Target: Hint domain-containing protein from Rhodobacterales.

Target sequence: MSDDRRDLINAGTNSDSIDLKSADSERVSETISEQPRLKPGSQVVPCFTPGTMIATIKGERPAEDLREGDKVITRDNGIQEIRWAGKKTLNGKELTLDHHLKPVLIREGALGQGLPERDMLVSPDHRLLVANDKTALHFDEREVLVAAKHLVNNRGIEVKNAHSATYIHFLFDRHEVVLSNGAWSESFQPGTQSLAGMGKEHQDEILDLFPDLDTTKGRERHSVVRKSLKKIEALLLKQ

Starting minibinder sequence: QRREAQREAWRMADRVALLSRSGSPSARRERSEAARELARFVRARRDSFDPDTRRVIELRAEGLGLYEIARALR

Predicted structure:
Amino acid sequence: MSDDRRDLINAGTNSDSIDLKSADSERVSETISEQPRLKPGSQVVPCFTPGTMIATIKGERPAEDLREGDKVITRDNGIQEIRWAGKKTLNGKELTLDHHLKPVLIREGALGQGLPERDMLVSPDHRLLVANDKTALHFDEREVLVAAKHLVNNRGIEVKNAHSATYIHFLFDRHEVVLSNGAWSESFQPGTQSLAGMGKEHQDEILDLFPDLDTTKGRERHSVVRKSLKKIEALLLKQ
Amino acid sequence: QRREAQREAWRMADRVALLSRSGSPSARRERSEAARELARFVRARRDSFDPDTRRVIELRAEGLGLYEIARALR
């Protein structure tokens, strides 16, 4: 297990445990359960937190106030309506057990170019839009998506210890890029891992709205709209 | 193609907004040229934008906050 996964909370191991995805592995899962996505309902998906201001046609609105039908400004598809909104509050016990669920604080200006316009708190898997000379140089992409956890640095982007965290996410007809505290970032993308990371209740609600998401064709309609950087790729942006 | 036009217009608007925050004389000239370029781009591709989206992009490029933009759209 790696040292973070091995410390006091999760007892991680020294190996990549991908092969242990078998459905009936109760006796085995205790030795390699370092992957949060192997325990549905215990993972955090890309989310905003309360107080994050989302750009809508009615101005900036707090994320916690947005509901199905609200019209949001998107970078790719003009004005789009929220099709589903979800919220989940993790208490201190849950955050202590799964430290990778802790939110990431992005201070005003820490993304460069004066952005975000205000401090922003997001889930660790929430992806921010990054567009600069380095993305063009290293990836031949004008714009990429990078998870907040991969942007953590010593210059204003840090994991925040919180006694509770409320996570809010929005689903549109497609994966979208929206303005949050003035910075472009993603909407919820319903994929295999992100759906598995949600509670059963939310999975059922989403599948009621988009029943074809259990098929390859349905998931392609919601495919990610930019290259999403892996951790090692994101290191190239920090140089 | 409609998505690409929207992405490009937003990149242009983002650049105009960035230059607006600079304040230097050269940035003001660059901002003015970039704003005109954005206006021509959007005008040439009117079918790629609904009217509200076009207006939001233009107002954002002029430096208006989203609250002010919402008022202007009413």

All structures and outcomes described here are model predictions, untested by experiment.

## Trial 1: R7Y and R21L

With R7Y and R21L, the binder ranks far worse than the starting design, which remains the current lead. Binder R7 forms a salt bridge with target D76 and a hydrogen bond to the backbone of target V225, while binder R21 bonds to the backbone of target Q113. Losing these polar anchors is a plausible cause, but the variant cannot be placed reliably, and the two swaps are not separated.

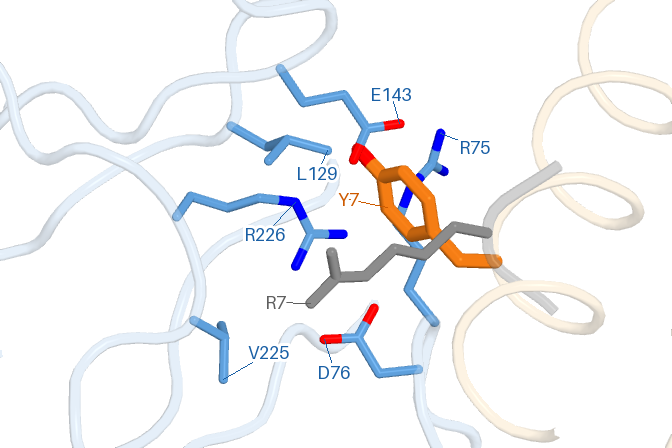
R7Y overlaid on the earlier pose near target R75, D76, E143, V225 and R226, with the old side chain gray, the new one orange and target residues blue. Only one of the repeated predictions is pictured each time, with dashes for its possible hydrogen bonds; the discussion ignores those that don't recur across predictions.

## Trial 2: Q6Y and Y67L

Swapping in Q6Y and Y67L raises predicted affinity, and both are carried forward. Binder Q6 touches target D76 and hydrogen bonds to the G78 backbone; Y6 gives up that bond but lies across the target's D76, N77 and G78. Binder T53 also gains a hydrogen bond to the backbone of target I79. Position 67 only grazes the target before and after, so broader loop coverage may explain the gain, although neither swap is tested alone.

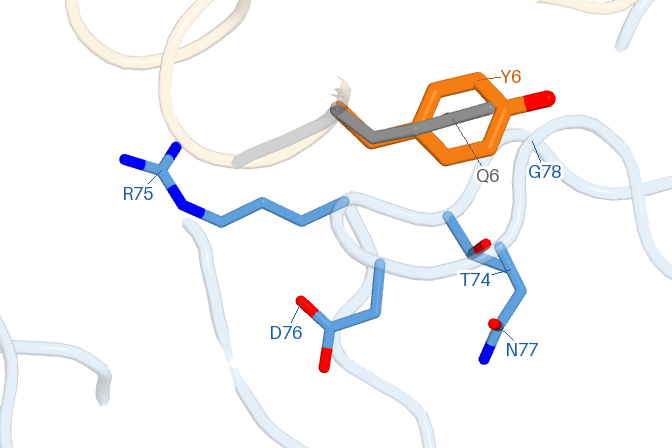
Q6Y beside the target loop from T74 to G78.

## Trial 3: E8L

Computed binding goes down sharply with E8L. Binder E8 forms a salt bridge with target R142, whereas leucine finds no lasting partner. The binder shifts, its R3 leaving target D76 and its D52 meeting target I57. The charge pair probably helps hold helix 1 in register.

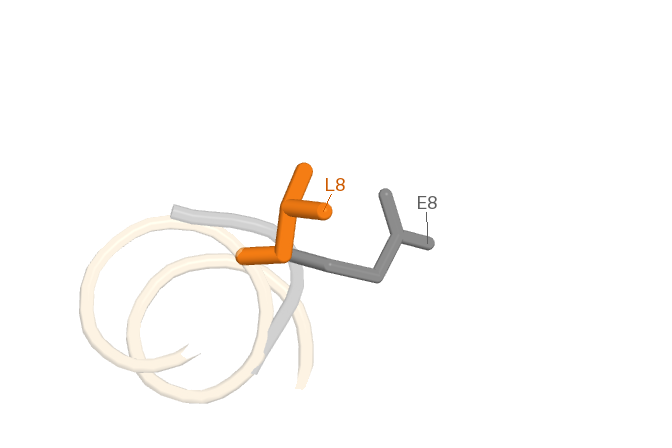
E8L, with the old binder overlaid on the variant's pose.

## Trial 4: V56S

V56S, in helix 3, is predicted to be highly damaging. Binder V56 only brushes target I73, while S56 rests against target I79 in a different binding orientation. That light original contact does not readily explain so large a loss; valine may also support the binder's own hydrophobic packing.

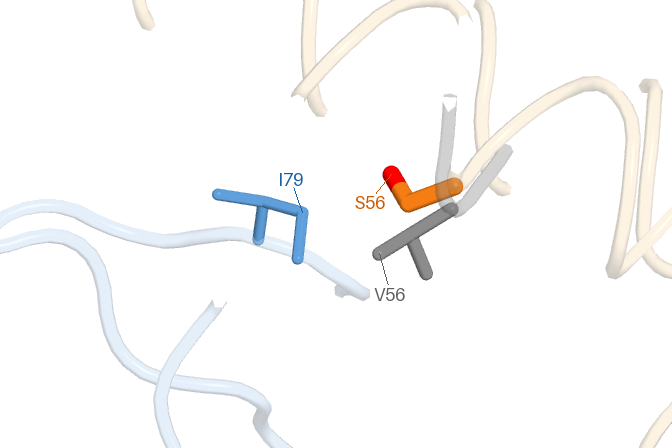
V56S near target I79, with the old binder overlaid on the variant's pose.

## Trial 5: R7Q and L18E

The pair R7Q and L18E makes the modelled interaction much weaker. The binder sits differently: Q7 merely skims target D76 and N77, without arginine's salt bridge or backbone bond, and E18 loses leucine's contact with target Q113. Either the lost positive charge or the replacement of a nonpolar side chain by an acid could be responsible.

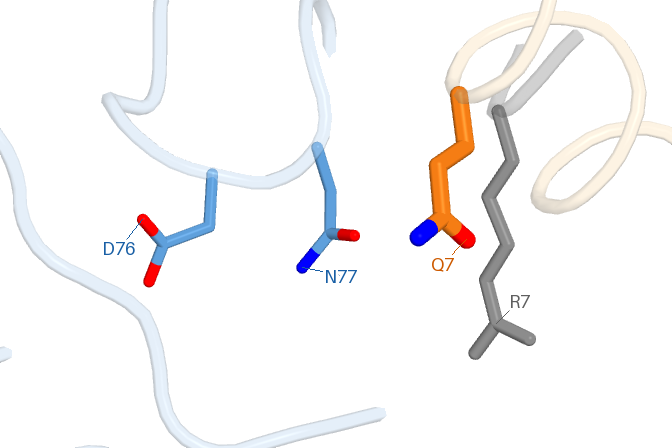
R7Q near target D76 and N77, with the old binder overlaid on the variant's pose.

## Trial 6: E8V

E8V ranks far worse than the current lead. Like leucine, valine cannot pair with target R142 and makes no stable contact, and the binder adopts another pose. Two nonpolar replacements with the same result suggest that the carboxylate matters here.

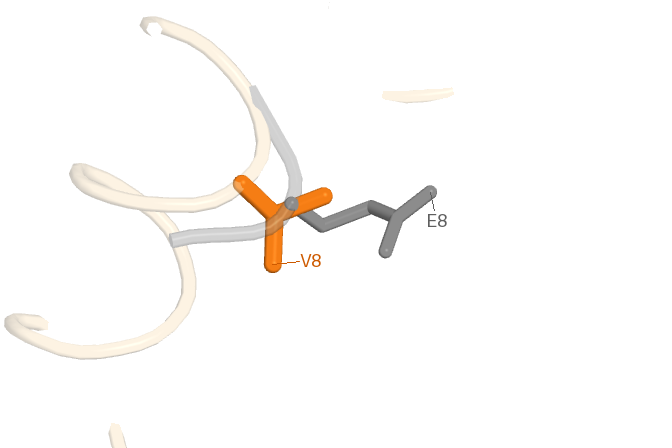
E8V, with the old binder overlaid on the variant's pose.

## Trial 7: Y6W and D52E

With Y6W and D52E, predicted affinity is much lower. In a rearranged complex, binder W6 leaves the target's D76 to G78 loop for K71, I79, Q80 and E81, and binder residue 52 trades a faint contact with target I79 for packing against I57. The indole may be too bulky for tyrosine's site, though D52E could contribute.

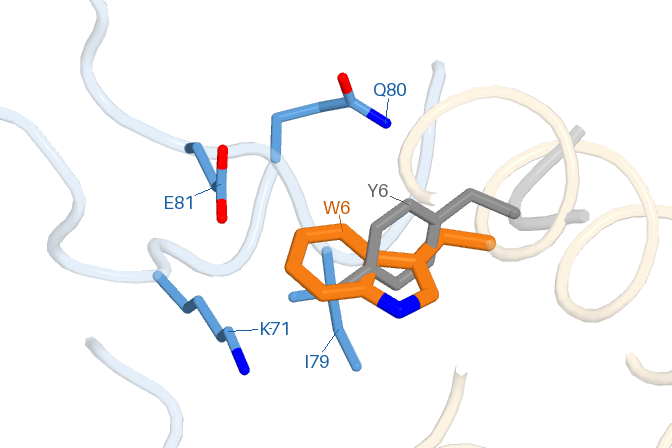
Y6W near target K71, I79, Q80 and E81, with the old binder overlaid on the variant's pose.

## Trial 8: L18T

L18T alone greatly weakens the modelled interaction. Binder L18 lies against target Q113, and the threonine variant has no dependable placement. A shorter, beta-branched side chain may both lose that reach and destabilize helix 1.

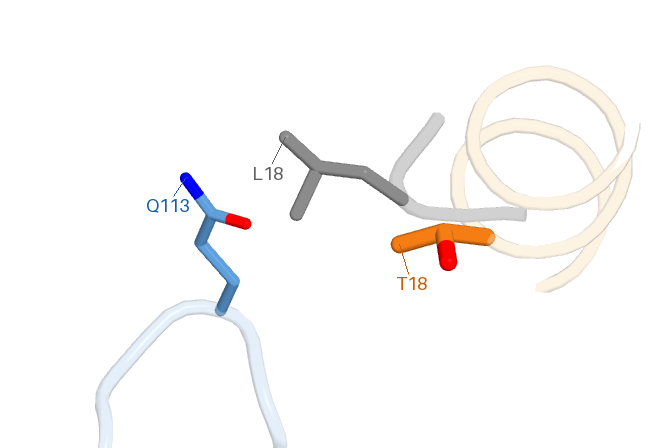
L18T overlaid on the earlier pose beside target Q113.

## Trial 9: Y6F and R11I

Combining Y6F with R11I sends computed binding steeply down. Binder R11 rests against target R142 and forms a salt bridge with E143; isoleucine keeps neither interaction. The binder reorients, with F6 on target I79 instead of the preceding loop. Both swaps remove polar groups, and either could account for the drop.

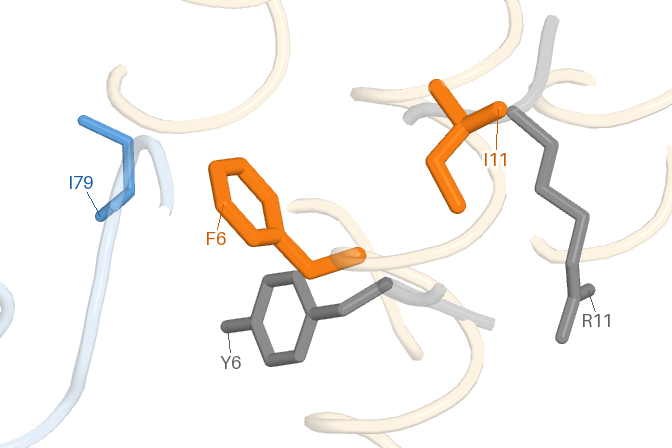
Y6F and R11I with target I79, the old binder overlaid on the variant's pose.

## Trial 10: T53S

T53S is predicted to be advantageous and joins the current lead. Serine keeps the hydrogen bond from helix 3 to the backbone of target I79 while shedding threonine's packing against target G78. The hydroxyl appears to be the useful part, and removing the methyl group may ease the fit.

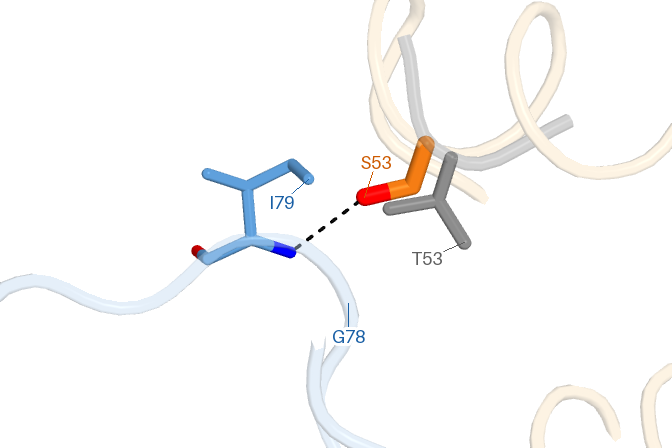
T53S beside target G78 and I79.

## Trial 11: R11K and L73E

The variant carrying R11K and L73E ranks far worse. Binder K11 loses the salt bridge to target E143 yet stays near the like charge of target R142, suggesting that positive charge alone cannot replace arginine. Binder residue 73 still only grazes target I57, but elsewhere in helix 4, L66 and A70 lose their contacts with target G59 and K58, respectively. Either swap may be at fault.

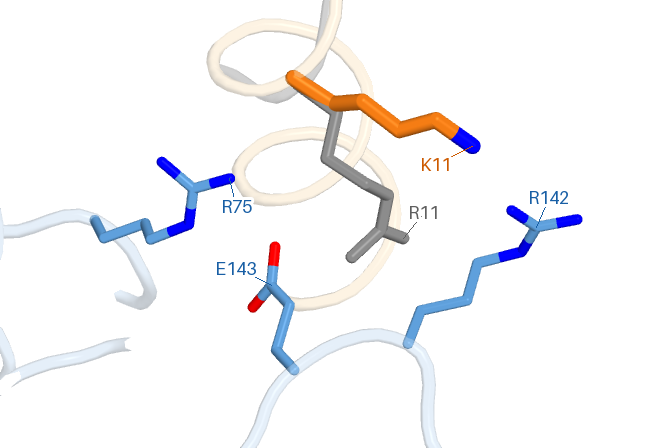
R11K among target R75, R142 and E143.

## Trial 12: Y6F

Predicted affinity is far lower with Y6F on its own. The binder takes a different pose, in which the ring keeps target N77 and G78 but exchanges D76 for I79. Only the hydroxyl is removed, so it seems important for seating the ring on this polar loop, although no hydrogen bond from it is identified.

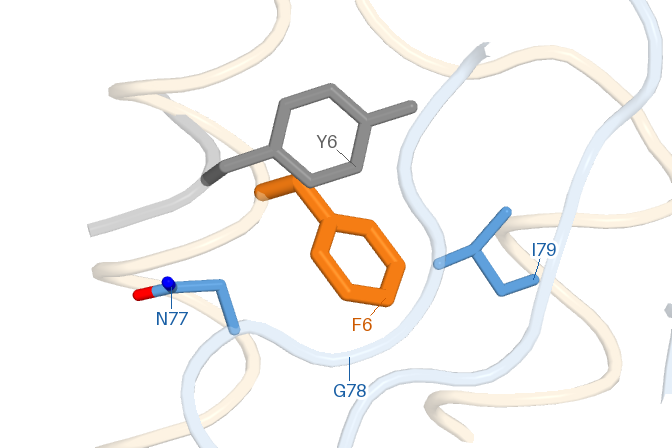
Y6F near target N77, G78 and I79, with the old binder overlaid on the variant's pose.

## Trial 13: Y6E and W10P

Together, Y6E and W10P are predicted to be severely damaging. Binder Y6 covers the target's D76 loop and binder W10 sits against target I73, R75 and W184; without them, no reliable pose emerges. Proline probably disrupts helix 1, and glutamate may be repelled by target D76.

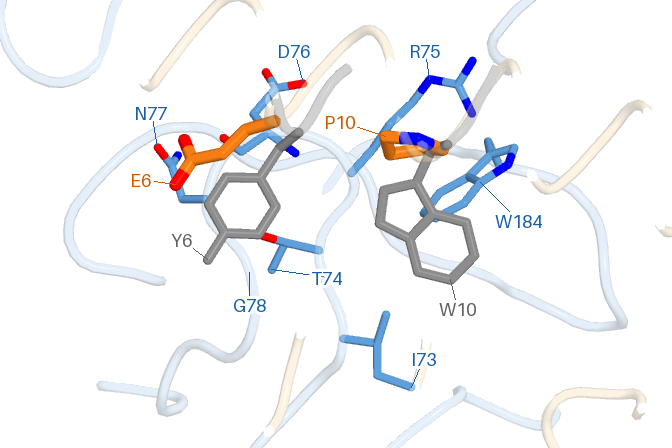
W10P and Y6E overlaid on the earlier pose near target I73 to G78 and W184.

## Trial 14: R60Y and L66A

The modelled interaction gets stronger with R60Y and L66A, and both enter the current lead. Binder R60, paired with target E117 in the starting design, has no stable partner by this stage, whereas Y60 reaches the hydrophobic target L179. Binder A66 gives up leucine's contact with target A55 but retains G59 and E60, and binder L73 now settles against target I57. The added nonpolar packing plausibly explains the gain.

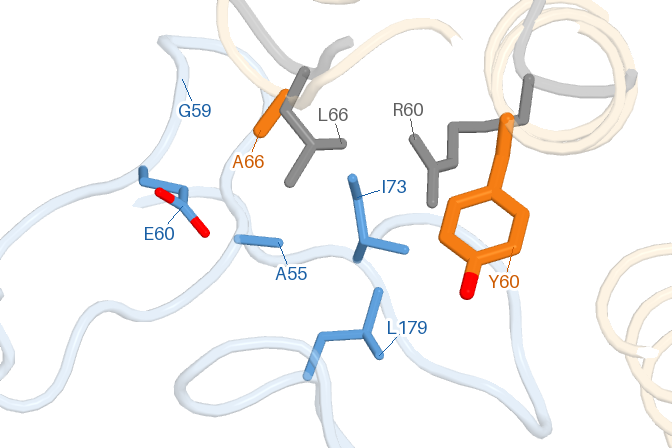
L66A and R60Y with target A55, G59, E60, I73 and L179.

## Trial 15: W10Q and D14E

Computed binding falls markedly with W10Q and D14E. Binder Q10 touches target R75 but loses I73 and W184, and binder E14 keeps the salt bridge to target R75 but not the hydrogen bond to W184. The pose shifts, pulling binder R7 off target V225 and R226. New contacts, including a salt bridge from binder D52 to target K71, apparently do not compensate.

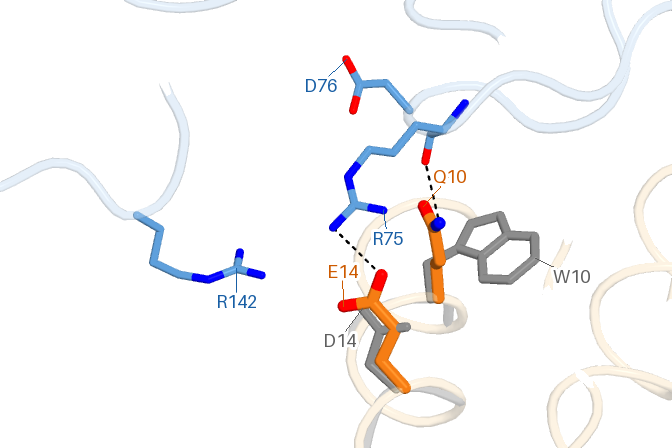
W10Q and D14E near target R75, D76 and R142, with the old binder overlaid on the variant's pose.

## Trial 16: R3H and A66L

R3H with A66L is predicted to be tolerated, ranking about level with the current lead, which is retained. Binder H3 contacts target D76 as arginine does, without placing a like charge near target R174, and binder L66 regains target A55. Unless the two swaps offset each other, both positions are permissive, which would point to R60Y as the more useful swap in trial 14.

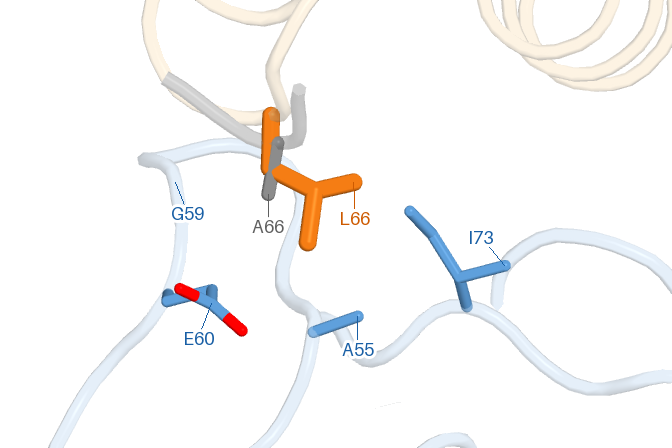
A66L near target A55, G59, E60 and I73.

## Final design and target preferences

The best design comes from trial 14. It carries Q6Y, T53S, R60Y, L66A and Y67L and ranks far better than the start, with a confidently predicted interface.

Final sequence: QRREAYREAWRMADRVALLSRSGSPSARRERSEAARELARFVRARRDSFDPDSRRVIELYAEGLGALEIARALR

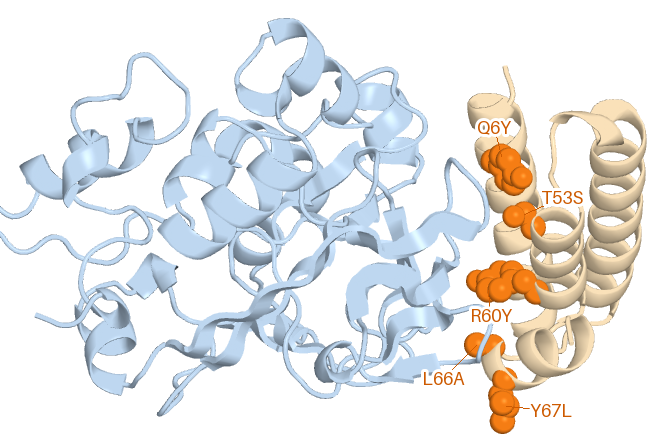
The final complex, with the target pale blue, the binder pale orange and side chains that differ from the start as orange spheres.

The predictions favor a binder whose helix 1 matches the target's charged loops: R7 with target D76, E8 with target R142, R11 with target E143 and D14 with target R75. Around these pairs, they favor tyrosine at position 6 over the target's D76 to G78 loop, tryptophan at 10 against target I73 and W184, and leucine at 18 against target Q113. Single swaps support binder positions 6, 8 and 18; the evidence for 7, 10, 11 and 14 comes from paired swaps.

In helix 3, the preferred residues are serine at 53 for the backbone of target I79, valine at 56 against target I73 and tyrosine at 60 against target L179. Helix 4 meets target I57 to E60 with nonpolar side chains at 66, 70 and 73, and either alanine or leucine appears acceptable at 66.

The predictions disfavor nonpolar replacements for binder E8, small polar residues at 18 or 56, and variants that remove the arginines at 7 and 11 or the tryptophan at 10. Even a swap as conservative as Y6F can cost much of the predicted affinity.